# Nanobody variants against endoribonuclease MazF

The target is endoribonuclease MazF from the Terrabacteria group: MVKQYDIIKLNLNPVQGNEKGNYRPCLVVNITEFTKQSGFAWVIPITSRKQSRYPTDVIVETEKGLINGVVDCAHIRTVDLYTRSHQKVDVLKANKIEEVKDILTGIMDL

The starting nanobody, numbered sequentially along its chain, is: EVQVVESGGGLVQPGGSLRLSCAASGFTFSRGRYAVGWYRQAPGNQHERVAIITGSDFTEYPDSVKGRFTISRDNAKNTGYLQMNSLKSEDTAVYYCATSRNFIKLDNMDYWGQGTQVTVSS

Predicted complex (target, then binder):
């Protein structure tokens, strides 16, 4: 079950014939109850950049250390988890969760 | 009440260095949505932003100072800094520390210090 602040790999593009899936790590930012009720998740892609390039970037640190890169908070997406292939791979560390929350509330002026 | 106080200005020769400090009360530099900036104003000119740092450690500099100036913060002391190296006569200005509660809203900073004079001359 996908939970808030899980890092999931998503197939962002349709697989065509013998092509490999294009799975990207994404951070789930909505509360878990929203996904349970709707099947949707609000996700932020994690890029392979080694440095923060924008004020909305958050350097990734995860509980298992399996995912590196930058949370690209400017590019939030909604995805339908009932129809889209996904796999939980990690969880964002608590101090980075607080940074993401601060960035998102800043973008939304909350 | 938020208060911002700059210090560290002075007279320095070309090629020299200065470190400016920005002490704040009522404002926490470590919040990711917050930002601290350094601005300068020479007589007859408008304010020019010379550095910003966000609570998430994103930094930005204009080309005129990039590579010479470094903004930083010390969260334990709630203090921001501007390290200015390889100073030139055109860096002569009053330098202001300014803060924002929203790193998106940098065109209209919320709180300003009174400024500290930096003079670069032989």
């Amino acid at each position: 079950m996908v939970k808030q602040y899980d890092i999931i790999k998503l197939n962002l593009n349709p697989v065509q014939g013998n092509e490999k899936g294009n799975y990207r790590p994404c951070l789930v930012v909505n509360i878990t109850e929203f996904t349970k009720q709707s099947g949707f998740a609000w996700v932020i892609p994690i890029t392979s950049r080694k440095q923060s390039r924008y004020p909305t970037d958050v350097i990734v640190e995860t509980e298992k250390g399996l995912i590196n890169g930058v949370v690209d908070c400017a590019h939030i997406r909604t995805v339908d988890l009932y129809t889209r292939s996904h796999q939980k791979v990690d969880v964002l560390k608590a101090n980075k969760i607080e940074e993401v929350k601060d960035i998102l509330t800043g973008i939304m002026d909350l | 009440e938020v208060q911002v106080v700059e210090s560290g200005g002075g007279l320095v020769q070309p090629g020299g260095s200065l470190r400016l400090s920005c002490a704040a009360s009522g404002f926490t530099f470590s919040r990711g949505r917050y930002a601290v900036g350094w601005y300068r104003q020479a007589p007859g000119n408008q304010h020019e932003r010379v550095a910003i740092i966000t609570g998430s450690d994103f930094t930005e500099y204009p080309d005129s100072v990039k590579g010479r100036f470094t903004i930083s913060r010390d969260n334990a002391k709630n203090t921001g800094y501007l390290q200015m190296n390889s100073l030139k006569s055109e860096d002569t200005a009053v330098y202001y520390c300014a803060t924002s509660r929203n790193f998106i809203k940098l065109d209209n900073m919320d709180y300003w210090g009174q400024g500290t004079q930096v003079t670069v001359s032989s």

All structures and outcomes described here are computed predictions, and none has been checked by experiment.

## G32W

Binder G32, in CDR1, forms a backbone hydrogen bond to target D102. With tryptophan in its place, the mutant ranks lower than the parent sequence, the best design so far, which is therefore kept. No reliable binding arrangement is predicted, probably because the large indole ring does not fit so close to the target helix.

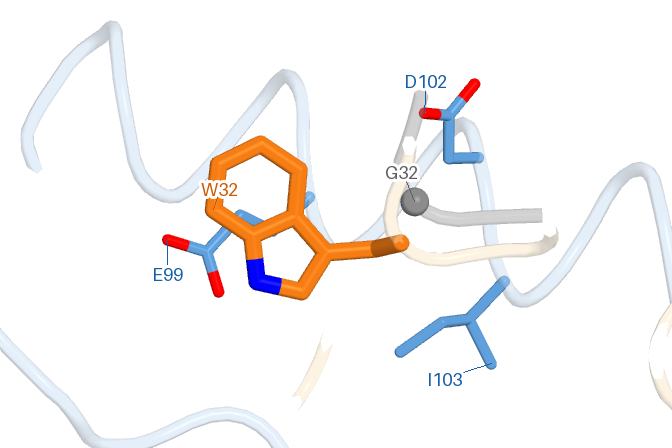
G32W near target E99, D102 and I103, with the old side chain in gray, the new one in orange and target residues in blue. Throughout, dashed lines are the polar contacts of just the one model drawn; only those that persist from model to model count as bonds in the text.

## F58G + F103T

Binder F58, in CDR2, rests against target R53, Y54 and P55, while binder F103, in CDR3, lies against target P55, T56 and I103. Replacing them with glycine and threonine gives a far poorer predicted binder. Its position on the target is uncertain. Losing both rings removes much nonpolar surface, a likely cause, though their contributions cannot be separated.

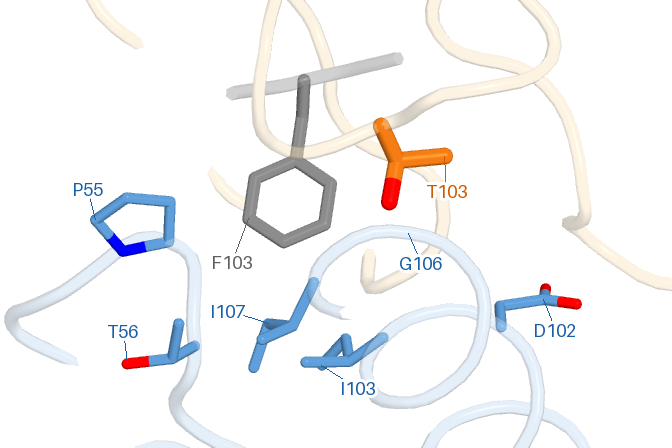
F103T among target P55, T56, D102, I103, G106 and I107.

## R33Y + F103Y

Tyrosine replaces both binder R33 and F103. The arginine touches target D102 and G106, forms a salt bridge with D109 and hydrogen-bonds to the L110 backbone; the phenylalanine meets target P55, T56 and I103. The mutant comes out far behind in the prediction and has no dependable placement. Either a rigid ring at position 33 or a hydroxyl in the largely nonpolar surroundings of position 103 could be responsible.

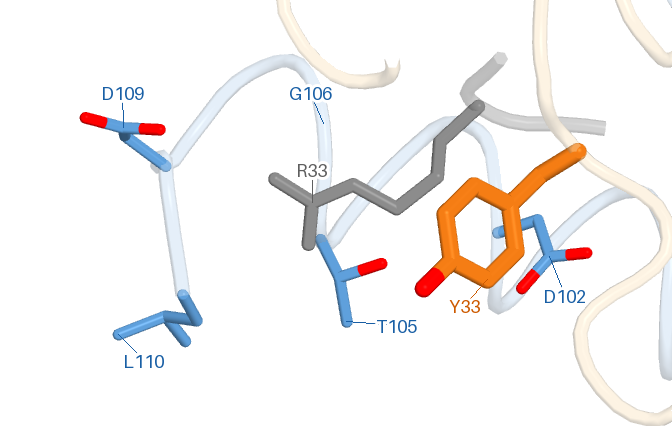
R33Y, laid onto the parent's pose, near target D102, G106, D109 and L110.

## R31Y

Binder R31, in CDR1, forms a salt bridge with target D102. Changing it to tyrosine makes a poorer predicted binder, whose contacts cannot be assigned with confidence. A neutral ring cannot replace the charge pairing, which may help hold CDR1 against the helix in this parent.

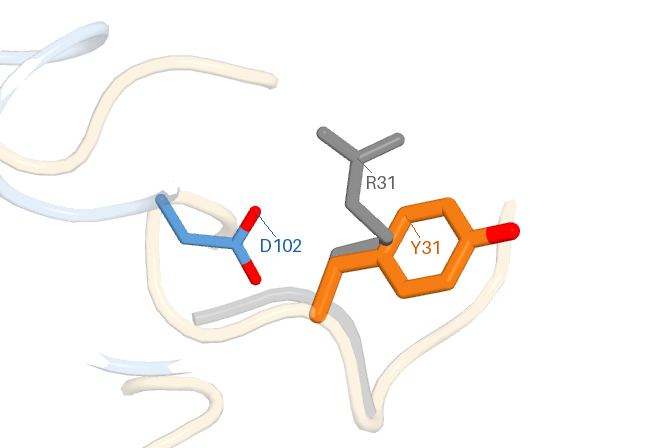
R31Y beside target D102.

## R31F + G32A

These changes affect neighboring binder residues that both engage target D102, R31 by a salt bridge and G32 by a backbone hydrogen bond. The mutant ranks far lower, and no convincing complex emerges. Loss of the charge pair is a plausible cause, but this comparison alone cannot distinguish it from the effect of the added methyl group.

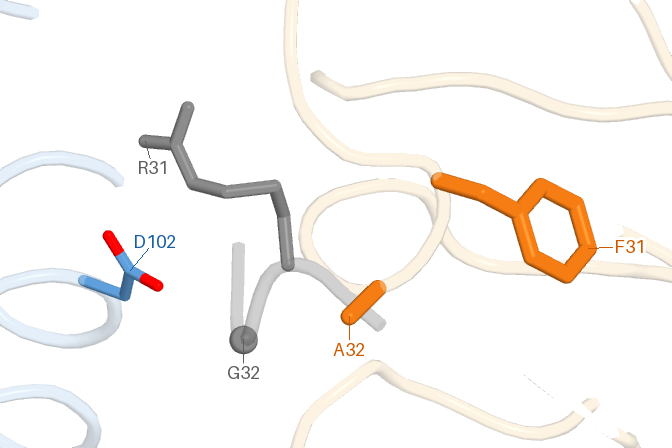
R31F and G32A, superimposed on the parent's pose, beside target D102.

## F103V

Valine replaces binder F103, the ring that contacts target P55, T56 and I103. This single change comes out behind in the prediction and leaves the binding geometry unresolved. Valine is still hydrophobic, but it is probably too short to span the space between the target's loop and helix.

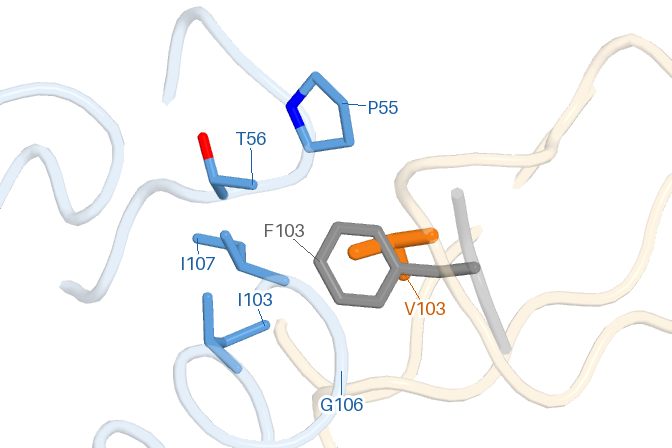
F103V with target P55, T56, I103, G106 and I107.

## F58Y + N102H

Binder F58, which lies along target R53, Y54 and P55, gains a hydroxyl. Histidine replaces binder N102, a CDR3 residue that sits against target G106 and hydrogen-bonds to its backbone and to D109. The result is a much poorer predicted binder with no trustworthy placement. Histidine may miss the amide's hydrogen-bond geometry, or the hydroxyl may fit badly against the loop.

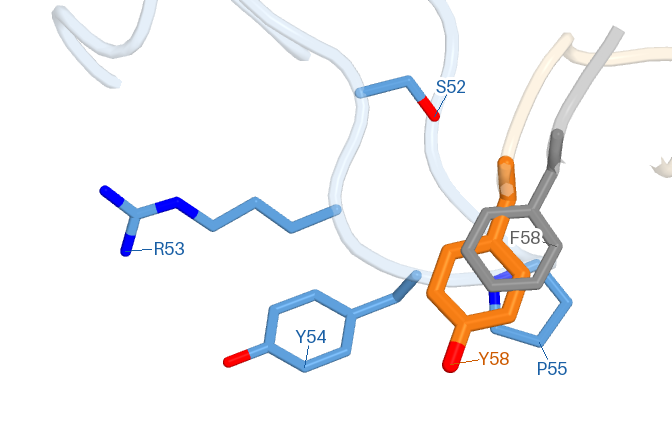
F58Y beside target S52, R53, Y54 and P55.

## G32L + K105E

Binder G32 hydrogen-bonds through its backbone to target D102, and binder K105, in CDR3, forms a salt bridge with target D109. With leucine and glutamate in their places, the mutant ranks far lower. The model settles on no clear complex. Leucine may crowd the helix and glutamate would be expected to repel the aspartate, but neither effect is isolated.

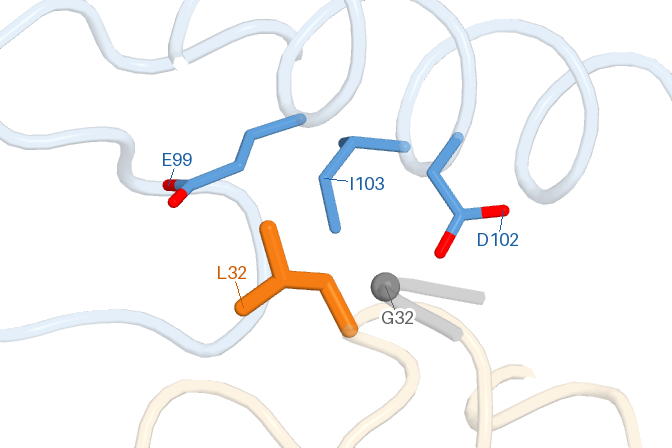
G32L near target E99, D102 and I103.

## S56D

Binder S56, in CDR2, only grazes target P55, D57, E99 and I103. Aspartate here puts the mutant far behind in the prediction, without a well-defined interface. The likely reason is that it brings a negative charge close to acidic target D57 and E99. Even a position with little contact can thus restrict which side chains fit.

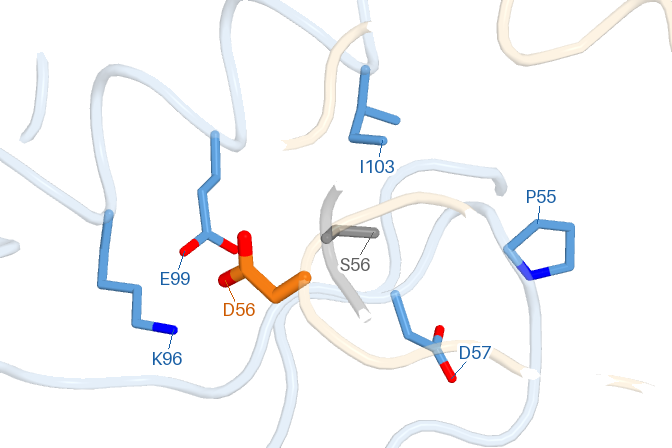
S56D, laid onto the parent's pose, near target P55, D57, K96, E99 and I103.

## G32A

Alanine alone replaces binder G32, whose contact is the backbone hydrogen bond to target D102. The mutant is a better predicted binder and becomes the parent sequence.

A32 keeps the hydrogen bond and adds contact with target E99 and I103. Nearby, binder R31 now presses against target D102, and binder R33 gains a salt bridge to target D102 and contact with T105 while losing its bond to the L110 backbone. A methyl group seems to fill a space too small for tryptophan. The result also points to R31F as the damaging change in R31F + G32A.

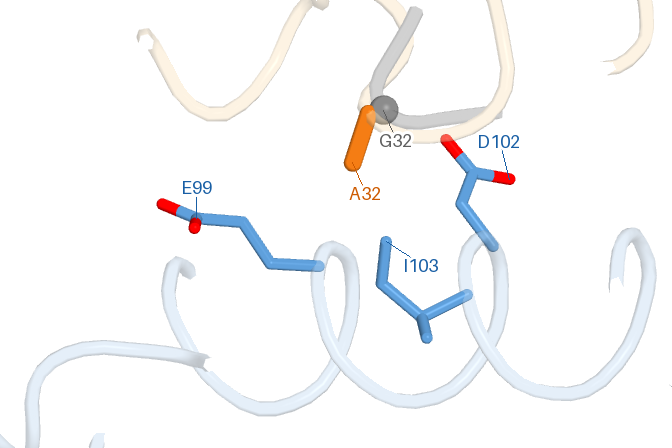
G32A near target E99, D102 and I103.

## A32G + F58Y

Binder A32, which touches target E99 and I103 and hydrogen-bonds to D102, returns to glycine. Binder F58, in contact with target Y54 and P55, becomes tyrosine. The mutant ranks far below the parent sequence, and its contacts are uncertain. Removing the methyl group presumably gives up its benefit, and the hydroxyl may add a further penalty.

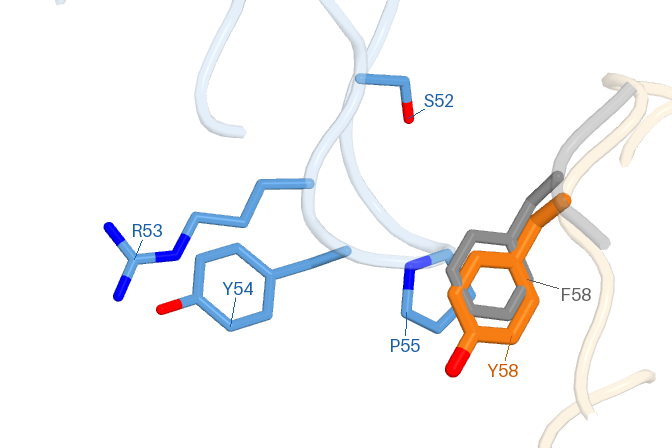
F58Y alongside target S52, R53, Y54 and P55.

## F58I

Isoleucine replaces the binder F58 ring that rests on target Y54 and P55. This mutant is a far poorer predicted binder and cannot be placed reliably. Hydrophobicity alone appears insufficient: a branched aliphatic side chain lacks the flat face that an aromatic ring can lay against proline.

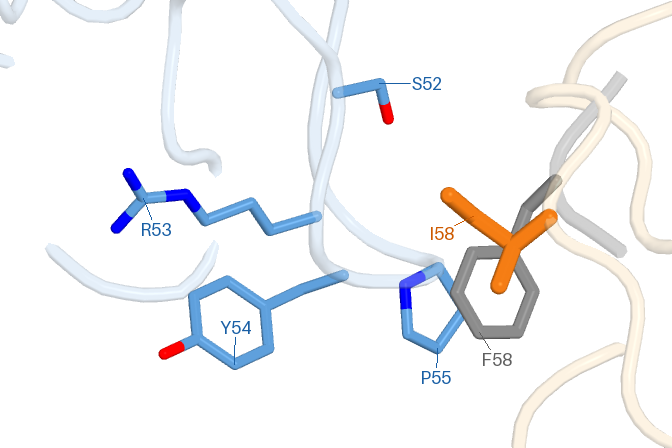
F58I beside target S52, R53, Y54 and P55.

## F58L

Binder F58, against target Y54 and P55, now becomes leucine, which branches farther from the backbone than isoleucine does. The mutant comes out far behind in the prediction, again with no settled binding mode. The similar results for both isomers suggest that the missing ring matters more than the branch point.

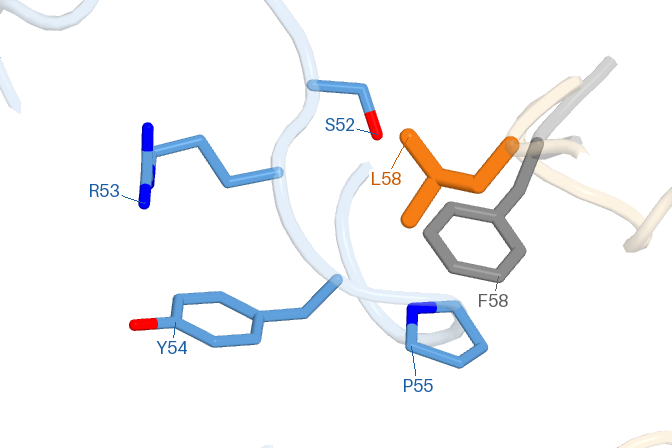
F58L beside target S52, R53, Y54 and P55.

## R31Y + F103L

Binder R31 leans on target D102 and forms a salt bridge with it, while binder F103 contacts target P55, T56 and I103. Changing them to tyrosine and leucine makes the mutant rank far lower, with an indeterminate interface. The loss may combine a missing charge pair with reduced nonpolar contact, in keeping with R31Y and F103V individually.

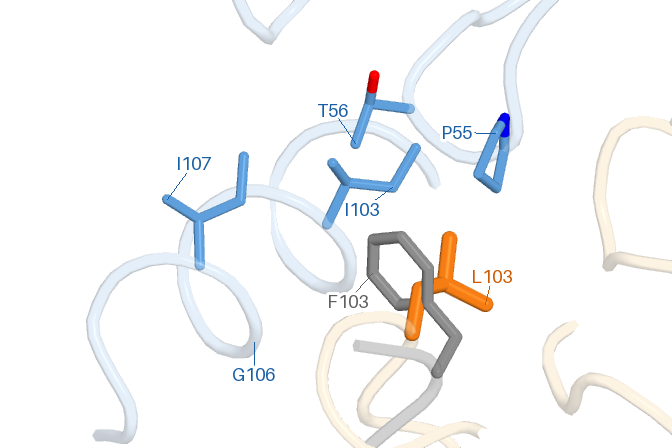
F103L among target P55, T56, I103, G106 and I107.

## R33H

In the current parent, binder R33 touches target D102 and T105 and forms a salt bridge with D102. The histidine mutant ranks about level, and the parent sequence retains arginine. H33 hydrogen-bonds to the backbone of target D102 and lies against D102 and G106. These contacts may offset the lost salt bridge, suggesting that a full positive charge is not essential here.

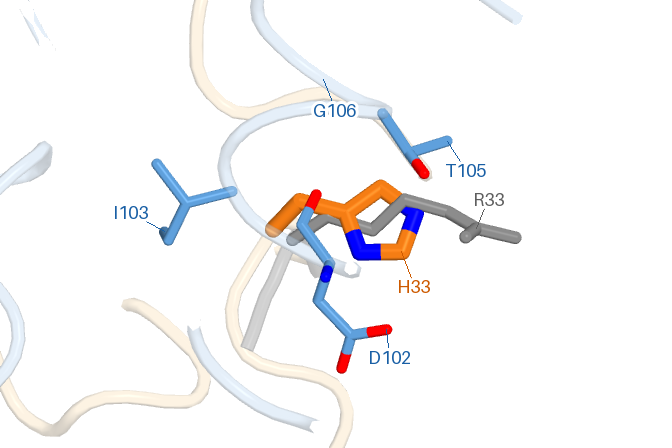
R33H with target D102, I103, T105 and G106.

## S56P + I104L

Both binder residues make only marginal contact, S56 with target P55, D57, E99 and I103, and I104, in CDR3, with target G106 and I107. With proline and leucine, the mutant comes out ahead in the prediction, and both changes enter the parent sequence.

Binder P56 fits against target E99 and I103, and binder L104 reaches target I107. Binder T54 also gains contact with target P55, as does binder F103 with target G106. CDR1 loosens: R31 no longer rests on target D102, and binder A32 loses its contact with target E99 and its hydrogen bond to D102. Closer nonpolar packing by CDR2 and CDR3 probably outweighs these losses, although neither change can be credited alone.

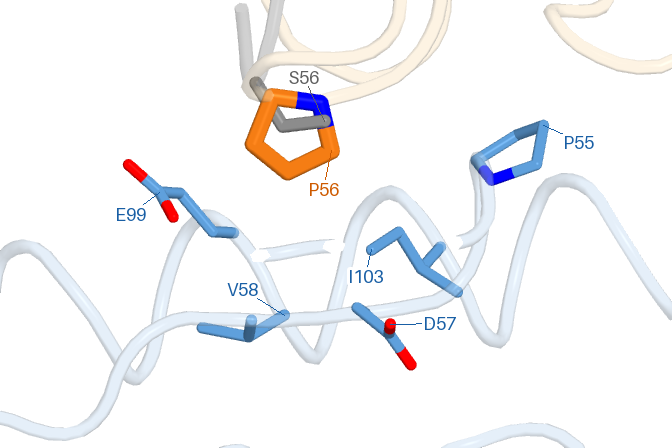
S56P near target P55, D57, V58, E99 and I103.

## R31F

Binder R31 has no persistent contact with the target in this parent. Replacing it with phenylalanine gives a better predicted binder, which becomes the parent sequence. F31 makes no lasting contact either, so the contacts do not explain the gain. The contrast with R31F + G32A suggests that arginine becomes replaceable once it stops pairing with target D102.

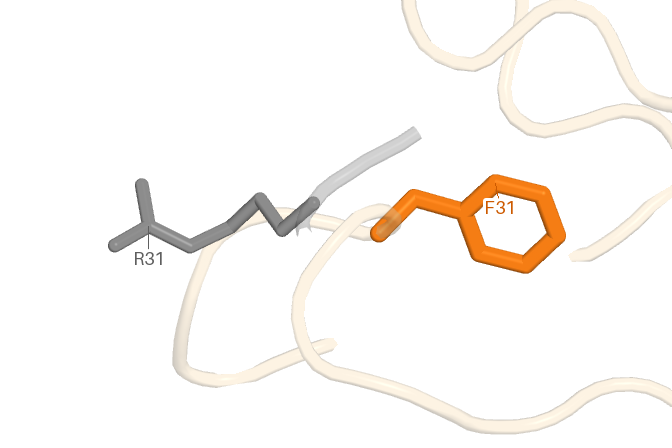
R31F, with the old binder laid onto the new pose and no target residue close enough to draw.

## P56A + F58Y

In CDR2, binder P56 contacts target E99 and I103, and binder F58 lies along target R53, Y54 and P55. The mutant with alanine and tyrosine ranks far lower and yields no credible bound arrangement. Alanine may sacrifice proline's packing and rigidity. Every mutant containing F58Y has fallen far behind, which casts suspicion on the hydroxyl, but each includes another change.

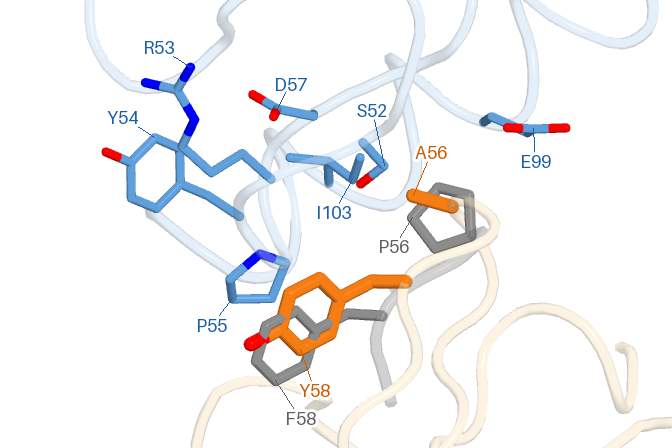
P56A and F58Y near target R53, Y54, P55, E99 and I103.

## N102Q + L104S

Binder N102 hydrogen-bonds to target D109 and the G106 backbone, and binder L104 now contacts target P55, T56 and I107. Glutamine and serine here make a much poorer predicted binder, so the parent sequence stands. The mutant's interface is unresolved. A longer amide could misalign the hydrogen bonds and serine could leave nonpolar surface uncovered, but their shares are unknown.

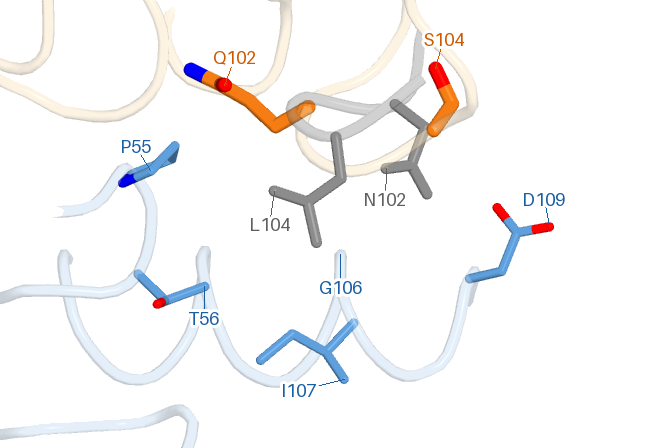
N102Q and L104S, superimposed on the parent's pose, near target P55, T56, G106, I107 and D109.

## R31F + G32A + S56P + I104L

The best design overall combines these changes and ranks far higher than the starting nanobody, with an interface predicted at moderate confidence.

Its sequence is: EVQVVESGGGLVQPGGSLRLSCAASGFTFSFARYAVGWYRQAPGNQHERVAIITGPDFTEYPDSVKGRFTISRDNAKNTGYLQMNSLKSEDTAVYYCATSRNFLKLDNMDYWGQGTQVTVSS

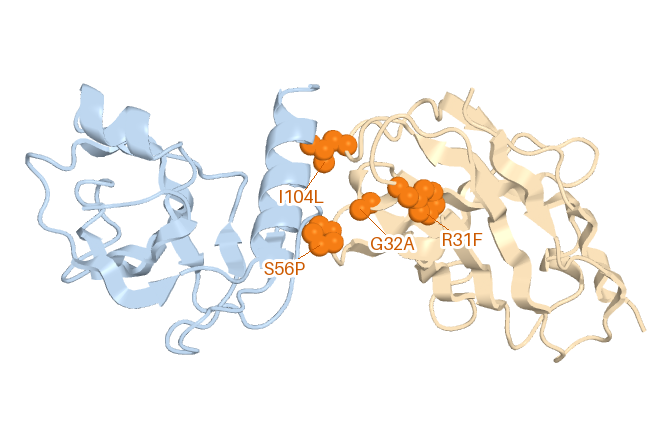
The whole final complex, with the target in pale blue, the binder in pale orange and side chains that differ from the start as orange spheres.

The predictions favor a binder that lays nonpolar side chains across the target's R53 to T56 loop and the helix bearing I103, G106 and I107. Phenylalanine is preferred at binder position 58, against the loop, and at 103, between loop and helix. Proline at 56 and leucine at 104, favored as a pair, extend this surface, and binder T54 adds contact with target P55.

Polar contacts complete the modelled interface. Binder N102 hydrogen-bonds to target D109 and the G106 backbone, and binder K105 pairs with the same aspartate. A short amide and a positive charge therefore look suitable, though neither position is varied alone. Binder position 33 accepts arginine or histidine against the helix, and alanine is the best of the residues tried at 32. Position 31 depends on context, favoring arginine while it pairs with target D102 and phenylalanine after that contact is gone.

The predictions argue against bulk at binder position 32, aliphatic replacements for the rings at 58 and 103, and negative charge at 56, near an acidic patch where binder D57 already lies close to target E99. Tyrosine at binder position 58 and glutamate at 105 also look unfavorable, on the weaker evidence of combined changes.